A nanobody on the helical face of a HipA-family toxin: reading an interface one substitution at a time

The target is a HipA-family toxin of a type II toxin-antitoxin system from Caudoviricetes, the tailed bacteriophages; the sequence here may be only one domain of it. In such systems, a protein antitoxin holds a protein toxin in check.

Target sequence: MLEHNWKYERYKDEYLGKSHKFLENELNYYTKKLDKLQHKLEINRKNMTYINKYFNRMSERKYLWKINAIEEILNEYNSKYKLGSVL

The binder is a nanobody, a single antibody domain that meets its target mainly through three loops, CDR1, CDR2 and CDR3. Residues are numbered sequentially along each chain as shown.

Starting nanobody: QVQLVESGGGLVQAGGSLRLSCAASGSSLRILIMGWYRQAPGKERELVAAIYIGGGTDYADSVKGRFTISRDNAKNTVYLQMNSLKPEDTAVYYCNFKILLGPGGDVGLESYWGKGTPVTVSS

The predicted pose of the binder on its target:
Amino acid sequence: MLEHNWKYERYKDEYLGKSHKFLENELNYYTKKLDKLQHKLEINRKNMTYINKYFNRMSERKYLWKINAIEEILNEYNSKYKLGSVL
Amino acid sequence: QVQLVESGGGLVQAGGSLRLSCAASGSSLRILIMGWYRQAPGKERELVAAIYIGGGTDYADSVKGRFTISRDNAKNTVYLQMNSLKPEDTAVYYCNFKILLGPGGDVGLESYWGKGTPVTVSS
């Protein structure tokens, strides 16, 4: 639980201050990696060892944290743009 | 309670076109992946097209150049423009949304499916 929060915040810190274009490219990259990993897990479900499943689930969690961190930052950029237009 | 509503299916002659739509109910949805899948009788469900939140797309080889996926994030809606339809495209088409839920390190991904919309392409 606490380790998940620290790792998530570290990824978010990694992306703070990056350009909109950089973040969109990263979002596309990790979204495709997550999609491919989920497909791999479904196809190889019966043939995977416990250790392989464990490491693939760790990768799945990492990709999800990166995706969520980038998405939160992009939403903040969009909100600031809209609020700035009103002010 | 996200609900997906599909529309636009039906019967069409080969060479014709159809436009499928799928909209999610709810506000402030963070929809990571919108996709169309299809299932013909006796076959496994297969991916037709996917569109990612950053704008990237993927298509099945059998539909490249004929089908176009697009999304309208303001309406939580995905579209599938299907041109040059063939009898082999006959199937039930399902939309699928993968939605980010939860804050920060507690984030998860939930998958939601529509009920399906039949498409029949007659020769």

The site lies almost entirely on target helices. Nonpolar residues (L27, L34, L64, W65, I67) sit among polar ones (N28, T31, Q38, N68) and charged ones (E24, K32, D35, E71, E72). In the starting nanobody, CDR1 brings R30, which hydrogen-bonds to target N68 and forms a salt bridge with target E71, while L32 and I33 pack nearby on T31, I67 and D35. CDR2 lies over L27, N28 and K32. CDR3 reaches L34, L64 and N68.

Structures and the direction of every binding change are computed here, and no measurement has confirmed them. Each variant below is built on the current lead, the best design so far, and compared with it.

1. The first variant makes two substitutions in CDR3: G to D at position 102 and L to E at position 109. G102 has no lasting contact with the target, while L109 packs against target L34. Together the substitutions are predicted to destabilize the complex strongly, and the starting nanobody remains the current lead. The model does not settle on a reliable placement for this variant, so its new contacts cannot be read. One likely factor is that E109 puts a charge where a nonpolar side chain had met a leucine, but the share of D102 is unknown.

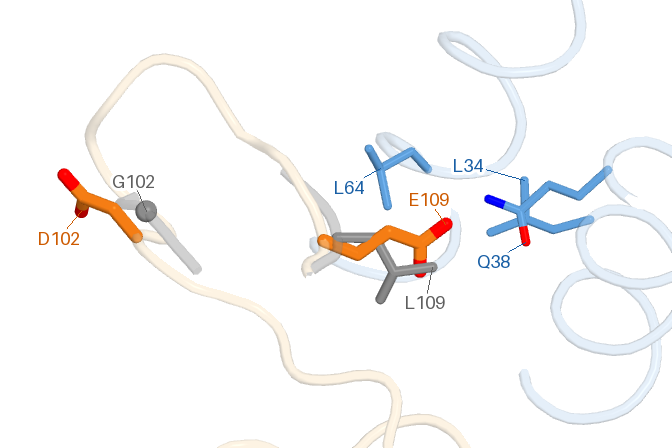
Close-up of L109E and G102D laid onto the earlier design's pose, with the old side chains gray, the new ones orange and target residues L34, Q38 and L64 blue. Dashes in these pictures mark polar contacts in a single prediction; the text goes by what most predictions agree on, which may be fewer bonds.

2. Next come I to W at position 33 in CDR1 and Y to F at position 52 in CDR2. I33 packs on target T31 and D35; Y52 lies against target K32. Predicted affinity falls, and the lead is unchanged. W33 now makes only slight contact with T31 and D35, although F52 touches both T31 and K32. Tryptophan may simply be too large to settle where isoleucine did, though the pair does not show which substitution costs more.

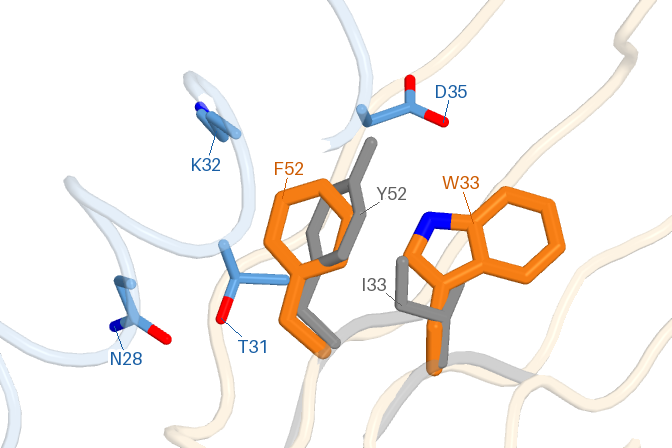
Close-up of Y52F and I33W, with target residues N28, T31, K32 and D35.

3. This variant changes T to E at position 57, in CDR2. T57 has no steady contact with the target, but the positively charged K32 is in the neighborhood. The computed ranking hardly moves, and the current lead stays in place. E57 comes only marginally close to K32. Opposite charges attract, but a contact this slight probably adds little.

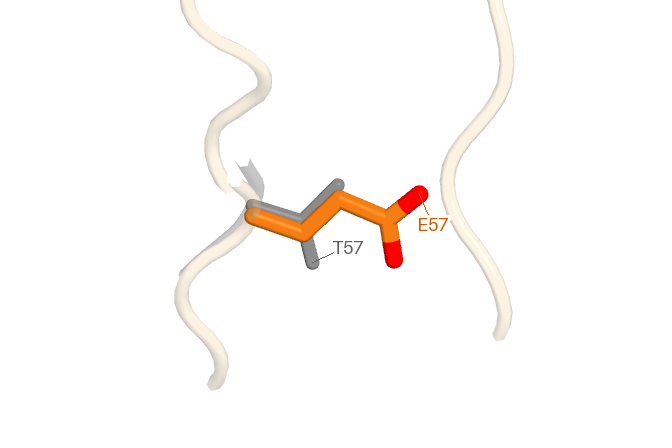
Close-up of T57E, with no target residue close enough to be drawn.

4. Here G becomes L at position 55 in CDR2, and K becomes H at position 98 in CDR3. G55 just grazes target N28, and K98 has no steady partner. The double substitution is predicted to destabilize the complex by a large margin, so it is not carried forward. No trustworthy arrangement emerges from the model, which leaves the new contacts unknown. Leucine's bulk in a spot that held a glycine is a plausible cause, but K98H cannot be excluded.

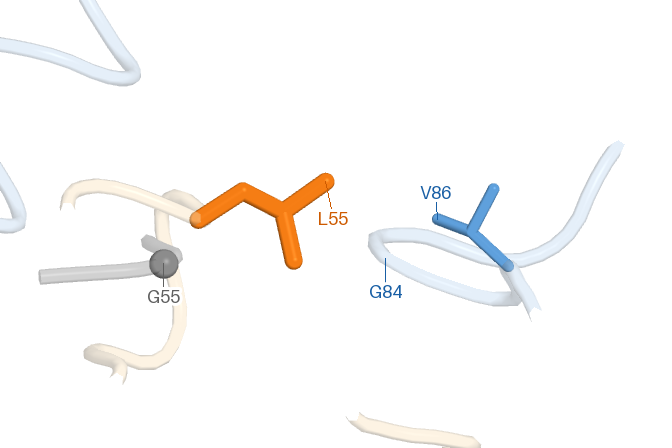
Close-up of G55L, with target residues G84 and V86.

5. Two loops change again: Y to H at position 52 in CDR2, and G to R at position 108 in CDR3. Y52 packs on target K32, while G108 has no steady contact. This variant is predicted to stabilize the complex, and it becomes the current lead. H52 packs on both T31 and K32, and R108 makes light contact with target L64. The added contacts may help, but nothing here separates the two substitutions.

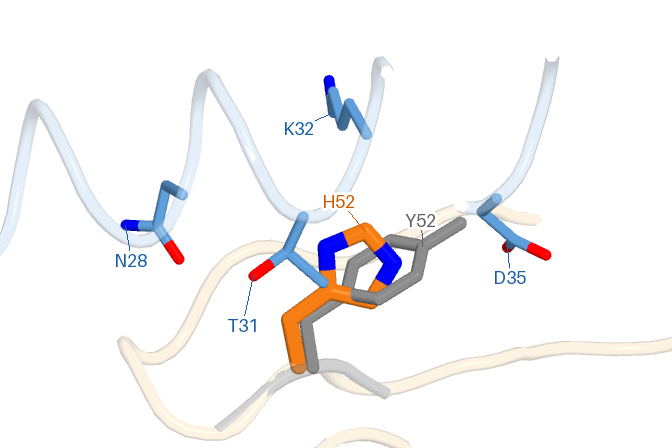
Close-up of Y52H, with target residues N28, T31, K32 and D35.

6. In CDR3, G goes to L at position 105 and the new R goes to Q at position 108. The backbone of G105 hydrogen-bonds to target W65, and R108 lightly touches L64. Predicted affinity falls, and the lead keeps G105 and R108. Yet the new contacts look richer: L105 packs on H4, K7, Y8 and W65, with backbone hydrogen bonds to R61 and W65, and Q108 hydrogen-bonds to R61. Binder L100 does lose its packing on target E71, but the contacts as a whole do not explain the decline.

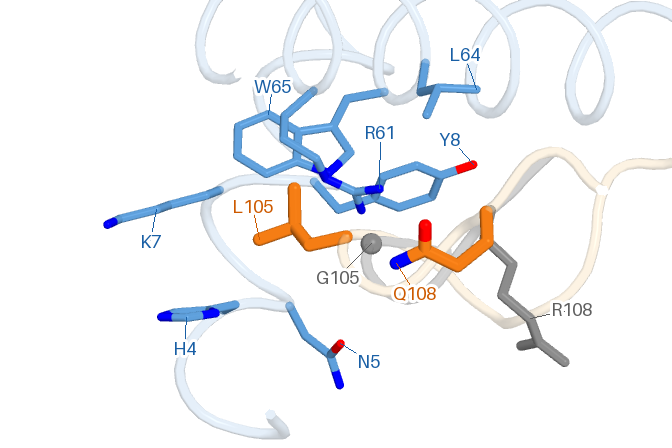
Close-up of G105L and R108Q, with target residues H4, N5, K7, Y8, R61, L64 and W65.

7. A single substitution follows, L to F at position 109 in CDR3. In the current lead, L109 makes light contact with target L34, Q38 and L64. The larger ring is predicted to destabilize the complex, and L109 is retained. F109 packs more fully on the same three residues, while L100 no longer packs on E71. Perhaps the extra size gains contact locally at the expense of its surroundings.

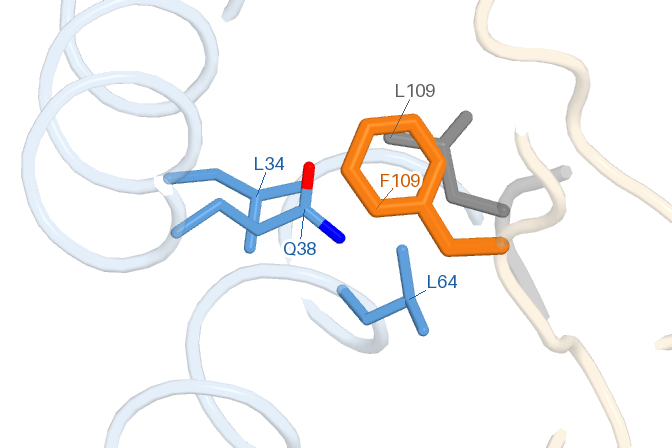
Close-up of L109F, with target residues L34, Q38 and L64.

8. Position 109 changes once more, L to I, alongside D to N at position 58 in CDR2. L109 again touches L34, Q38 and L64 lightly; D58 sits near target D35, which carries the same negative charge. The model sees essentially no difference, so the current lead stands. N58 has no steady contact, I109 packs on L64 alone, and H52 gains packing on D35, while L100 loses I67 and E71. Removing a like-charge pair may be offset by those losses, though the pairing leaves this open.

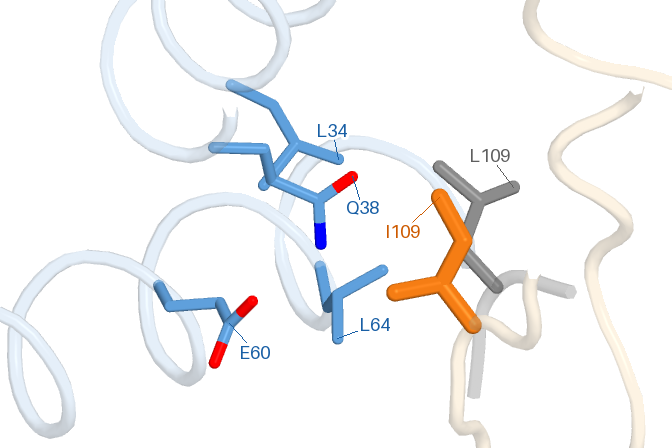
Close-up of L109I, with target residues L34, Q38, E60 and L64.

9. This variant combines L to F at position 29 in CDR1 with G to A at position 54 in CDR2. L29 has no steady target contact, and the backbone of G54 hydrogen-bonds to target N28. Predicted affinity rises, and both substitutions enter the current lead. F29 still has no steady contact. A54 keeps the backbone hydrogen bond and adds packing on target L27, although L100 gives up E71. The small nonpolar methyl group meeting a leucine is a reasonable explanation, but a contribution from F29 cannot be ruled out.

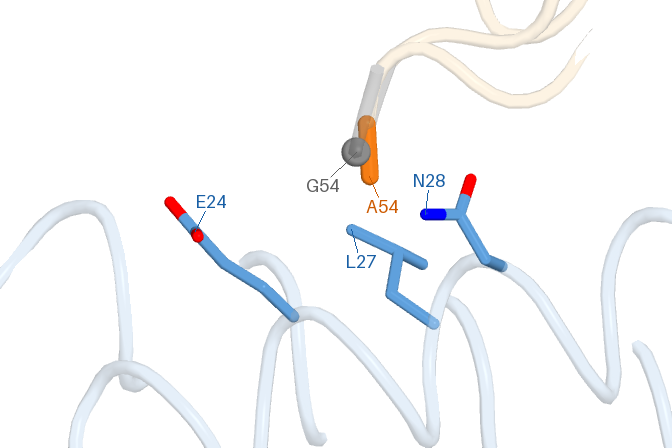
Close-up of G54A, with target residues E24, L27 and N28.

10. The next pair is G to V at position 56 in CDR2 and L to M at position 109 in CDR3. The backbone of G56 hydrogen-bonds to target N28, and L109 lightly touches L34, Q38 and L64. The pair is predicted to destabilize the complex, and the lead does not change. V56 packs on N28 but no longer hydrogen-bonds to it; M109 packs on L34 and Q38. Elsewhere, H52 loses K32 and the backbone of G104 loses a hydrogen bond to E72. Trading polar contacts for nonpolar packing may be a poor exchange here, with the blame undivided.

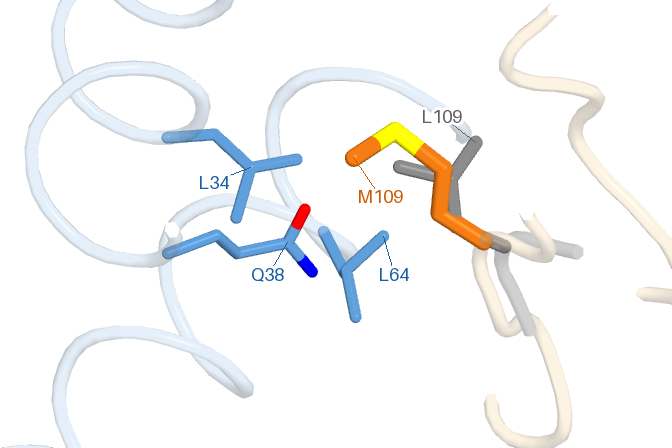
Close-up of L109M, with target residues L34, Q38 and L64.

11. At position 52 in CDR2, H now changes to Y, the residue found in the starting nanobody. H52 packs on target T31 and K32. Alone, this substitution is predicted to stabilize the complex, and Y52 joins the current lead. Y52 packs on the same two residues, and the model no longer places D58 close to D35. Tyrosine's larger aromatic side chain may cover this patch better than histidine's, though the unchanged partners offer only weak support.

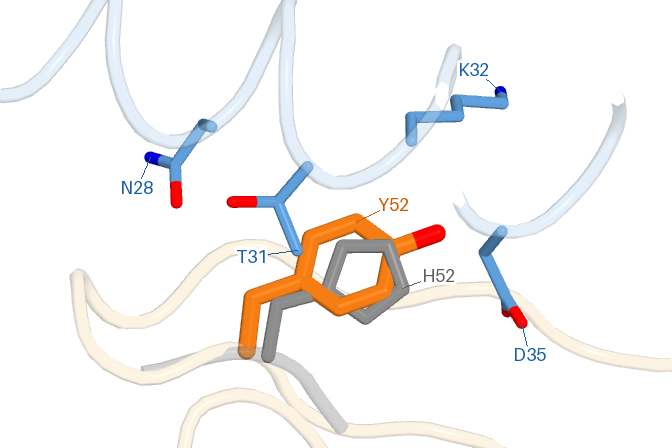
Close-up of H52Y, with target residues N28, T31, K32 and D35.

12. Two small residues are exchanged: A to G at position 54 in CDR2, and G to A at position 105 in CDR3. A54 packs on target E24 and L27, and the backbone of G105 hydrogen-bonds to W65. Predicted affinity falls, so the lead keeps A54 and G105. G54 forms a backbone hydrogen bond to N28 but loses the packing on E24 and L27. A105 keeps its backbone bond and packs on Y8 and W65. Losing the alanine methyl is one possible reason, but A105 may also contribute.

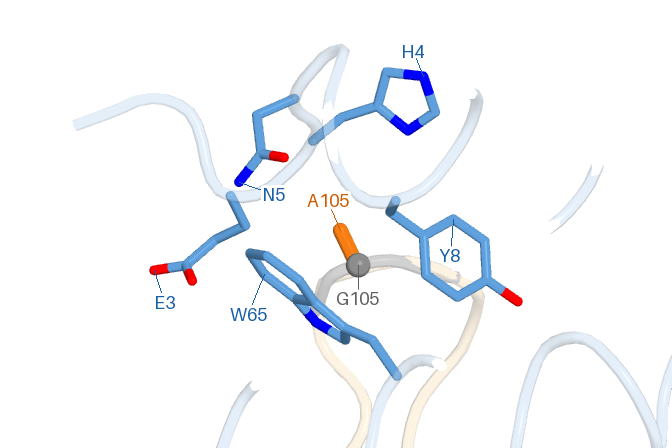
Close-up of G105A, with target residues E3, H4, N5, Y8 and W65.

13. This variant trims position 52 from Y to A. In the current lead, Y52 packs on target T31 and K32. The substitution is predicted to destabilize the complex, and Y52 stays. A52 still packs on T31 but has lost K32. Since nothing else is altered, the result suggests that the large aromatic side chain earns its place.

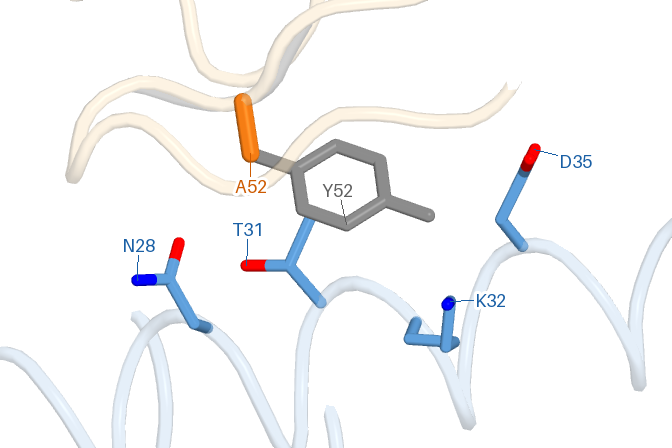
Close-up of Y52A, with target residues N28, T31, K32 and D35.

14. A becomes E at position 50 in CDR2, and G becomes I at position 104 in CDR3. A50 makes slight contact with target D35, and the backbone of G104 hydrogen-bonds to N68. The pair is predicted to destabilize the complex severely, and the lead is unchanged. E50 now lies near D35, I104 packs on Y8 without the bond to N68, and L109 packs on L34 while A54 loses L27. Repulsion between the two acids, E50 and D35, is a likely contributor, but I104 may matter as much.

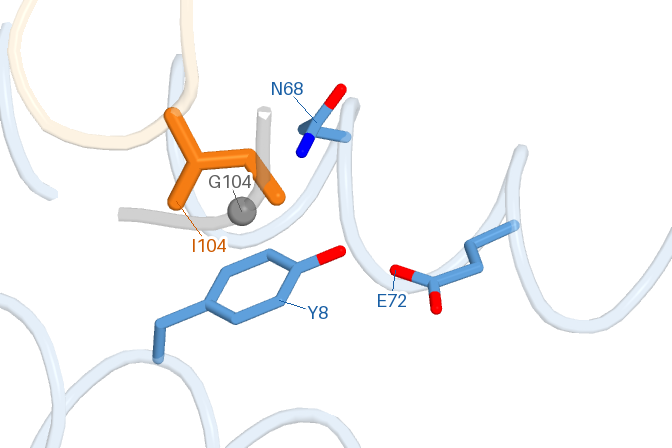
Close-up of G104I, with target residues Y8, N68 and E72.

15. Here Y becomes F at position 52 in CDR2, and G becomes V at position 102 in CDR3. Y52 packs on target T31 and K32; G102 slightly touches N68. Predicted affinity falls sharply, and neither substitution is kept. The modelled placement is too uncertain to give new contacts. Phenylalanine lacks tyrosine's polar hydroxyl and valine adds bulk at a glycine, so either could be responsible.

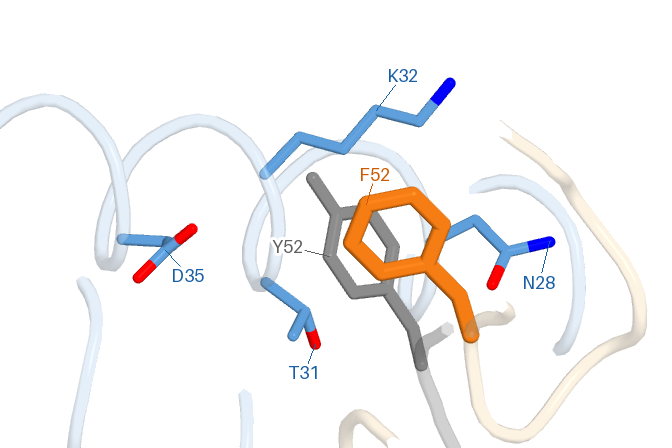
Close-up of Y52F, with target residues N28, T31, K32 and D35.

16. This variant places V at position 105 in CDR3, where the backbone of G105 hydrogen-bonds to target W65. The substitution is predicted to destabilize the complex, and G105 remains. V105 keeps that bond and packs on H4, Y8 and W65, but the neighboring G104 loses its backbone hydrogen bond to N68. The added bulk may disturb the loop's backbone contacts more than its packing repays.

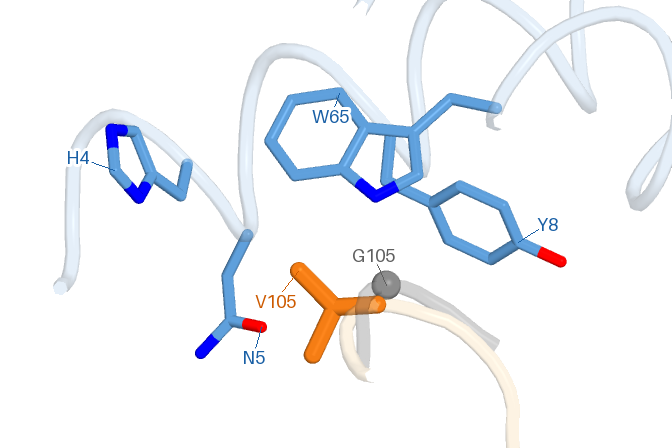
Close-up of G105V, with target residues H4, N5, Y8 and W65.

The overall best is therefore the lead from variant 11. It differs from the starting nanobody by L29F, G54A and G108R, with Y52 restored, and its predicted affinity is much higher than the start's. Its modelled interface carries moderate confidence.

Best nanobody: QVQLVESGGGLVQAGGSLRLSCAASGSSFRILIMGWYRQAPGKERELVAAIYIAGGTDYADSVKGRFTISRDNAKNTVYLQMNSLKPEDTAVYYCNFKILLGPGGDVRLESYWGKGTPVTVSS

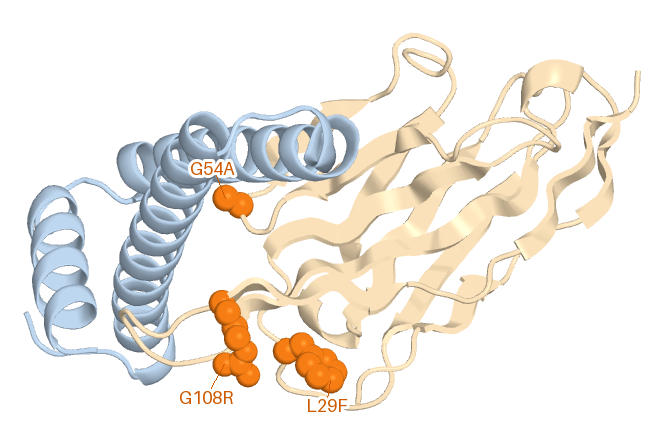
The whole final complex, with the target pale blue, the binder pale orange and the side chains that differ from the start shown as orange spheres.

What does this target want from a binder? At position 52, facing T31 and K32, the predictions favor tyrosine: histidine and alanine each rank lower when exchanged with it alone, and phenylalanine appears only in losing pairs. At position 54, a small nonpolar alanine near L27 is favored over glycine, though both comparisons include a second substitution. R30, whose positive charge suits E71, and L32, against T31 and I67, persist in the best design but are never varied. I33 is favored over tryptophan only within a pair.

In CDR3, position 105 favors glycine. Valine alone is predicted to weaken binding, as are leucine and alanine in pairs, even though all three add packing around W65. At position 109, leucine is the safest choice: phenylalanine alone does worse, methionine and glutamate fall in pairs, and isoleucine is neutral in its pair. R108 arrives with a gain and leaves with a loss, both times in company, so its value is likely but unproven.

The predictions also advise caution with bulk or charge at glycines 55, 56, 102 and 104, and with an acid at position 50 near D35, though each of these was tested only in a pair. The broader lesson is that more contacts do not guarantee stronger predicted binding: on this helical face, a side chain has to fit without costing the backbone hydrogen bonds and packing around it.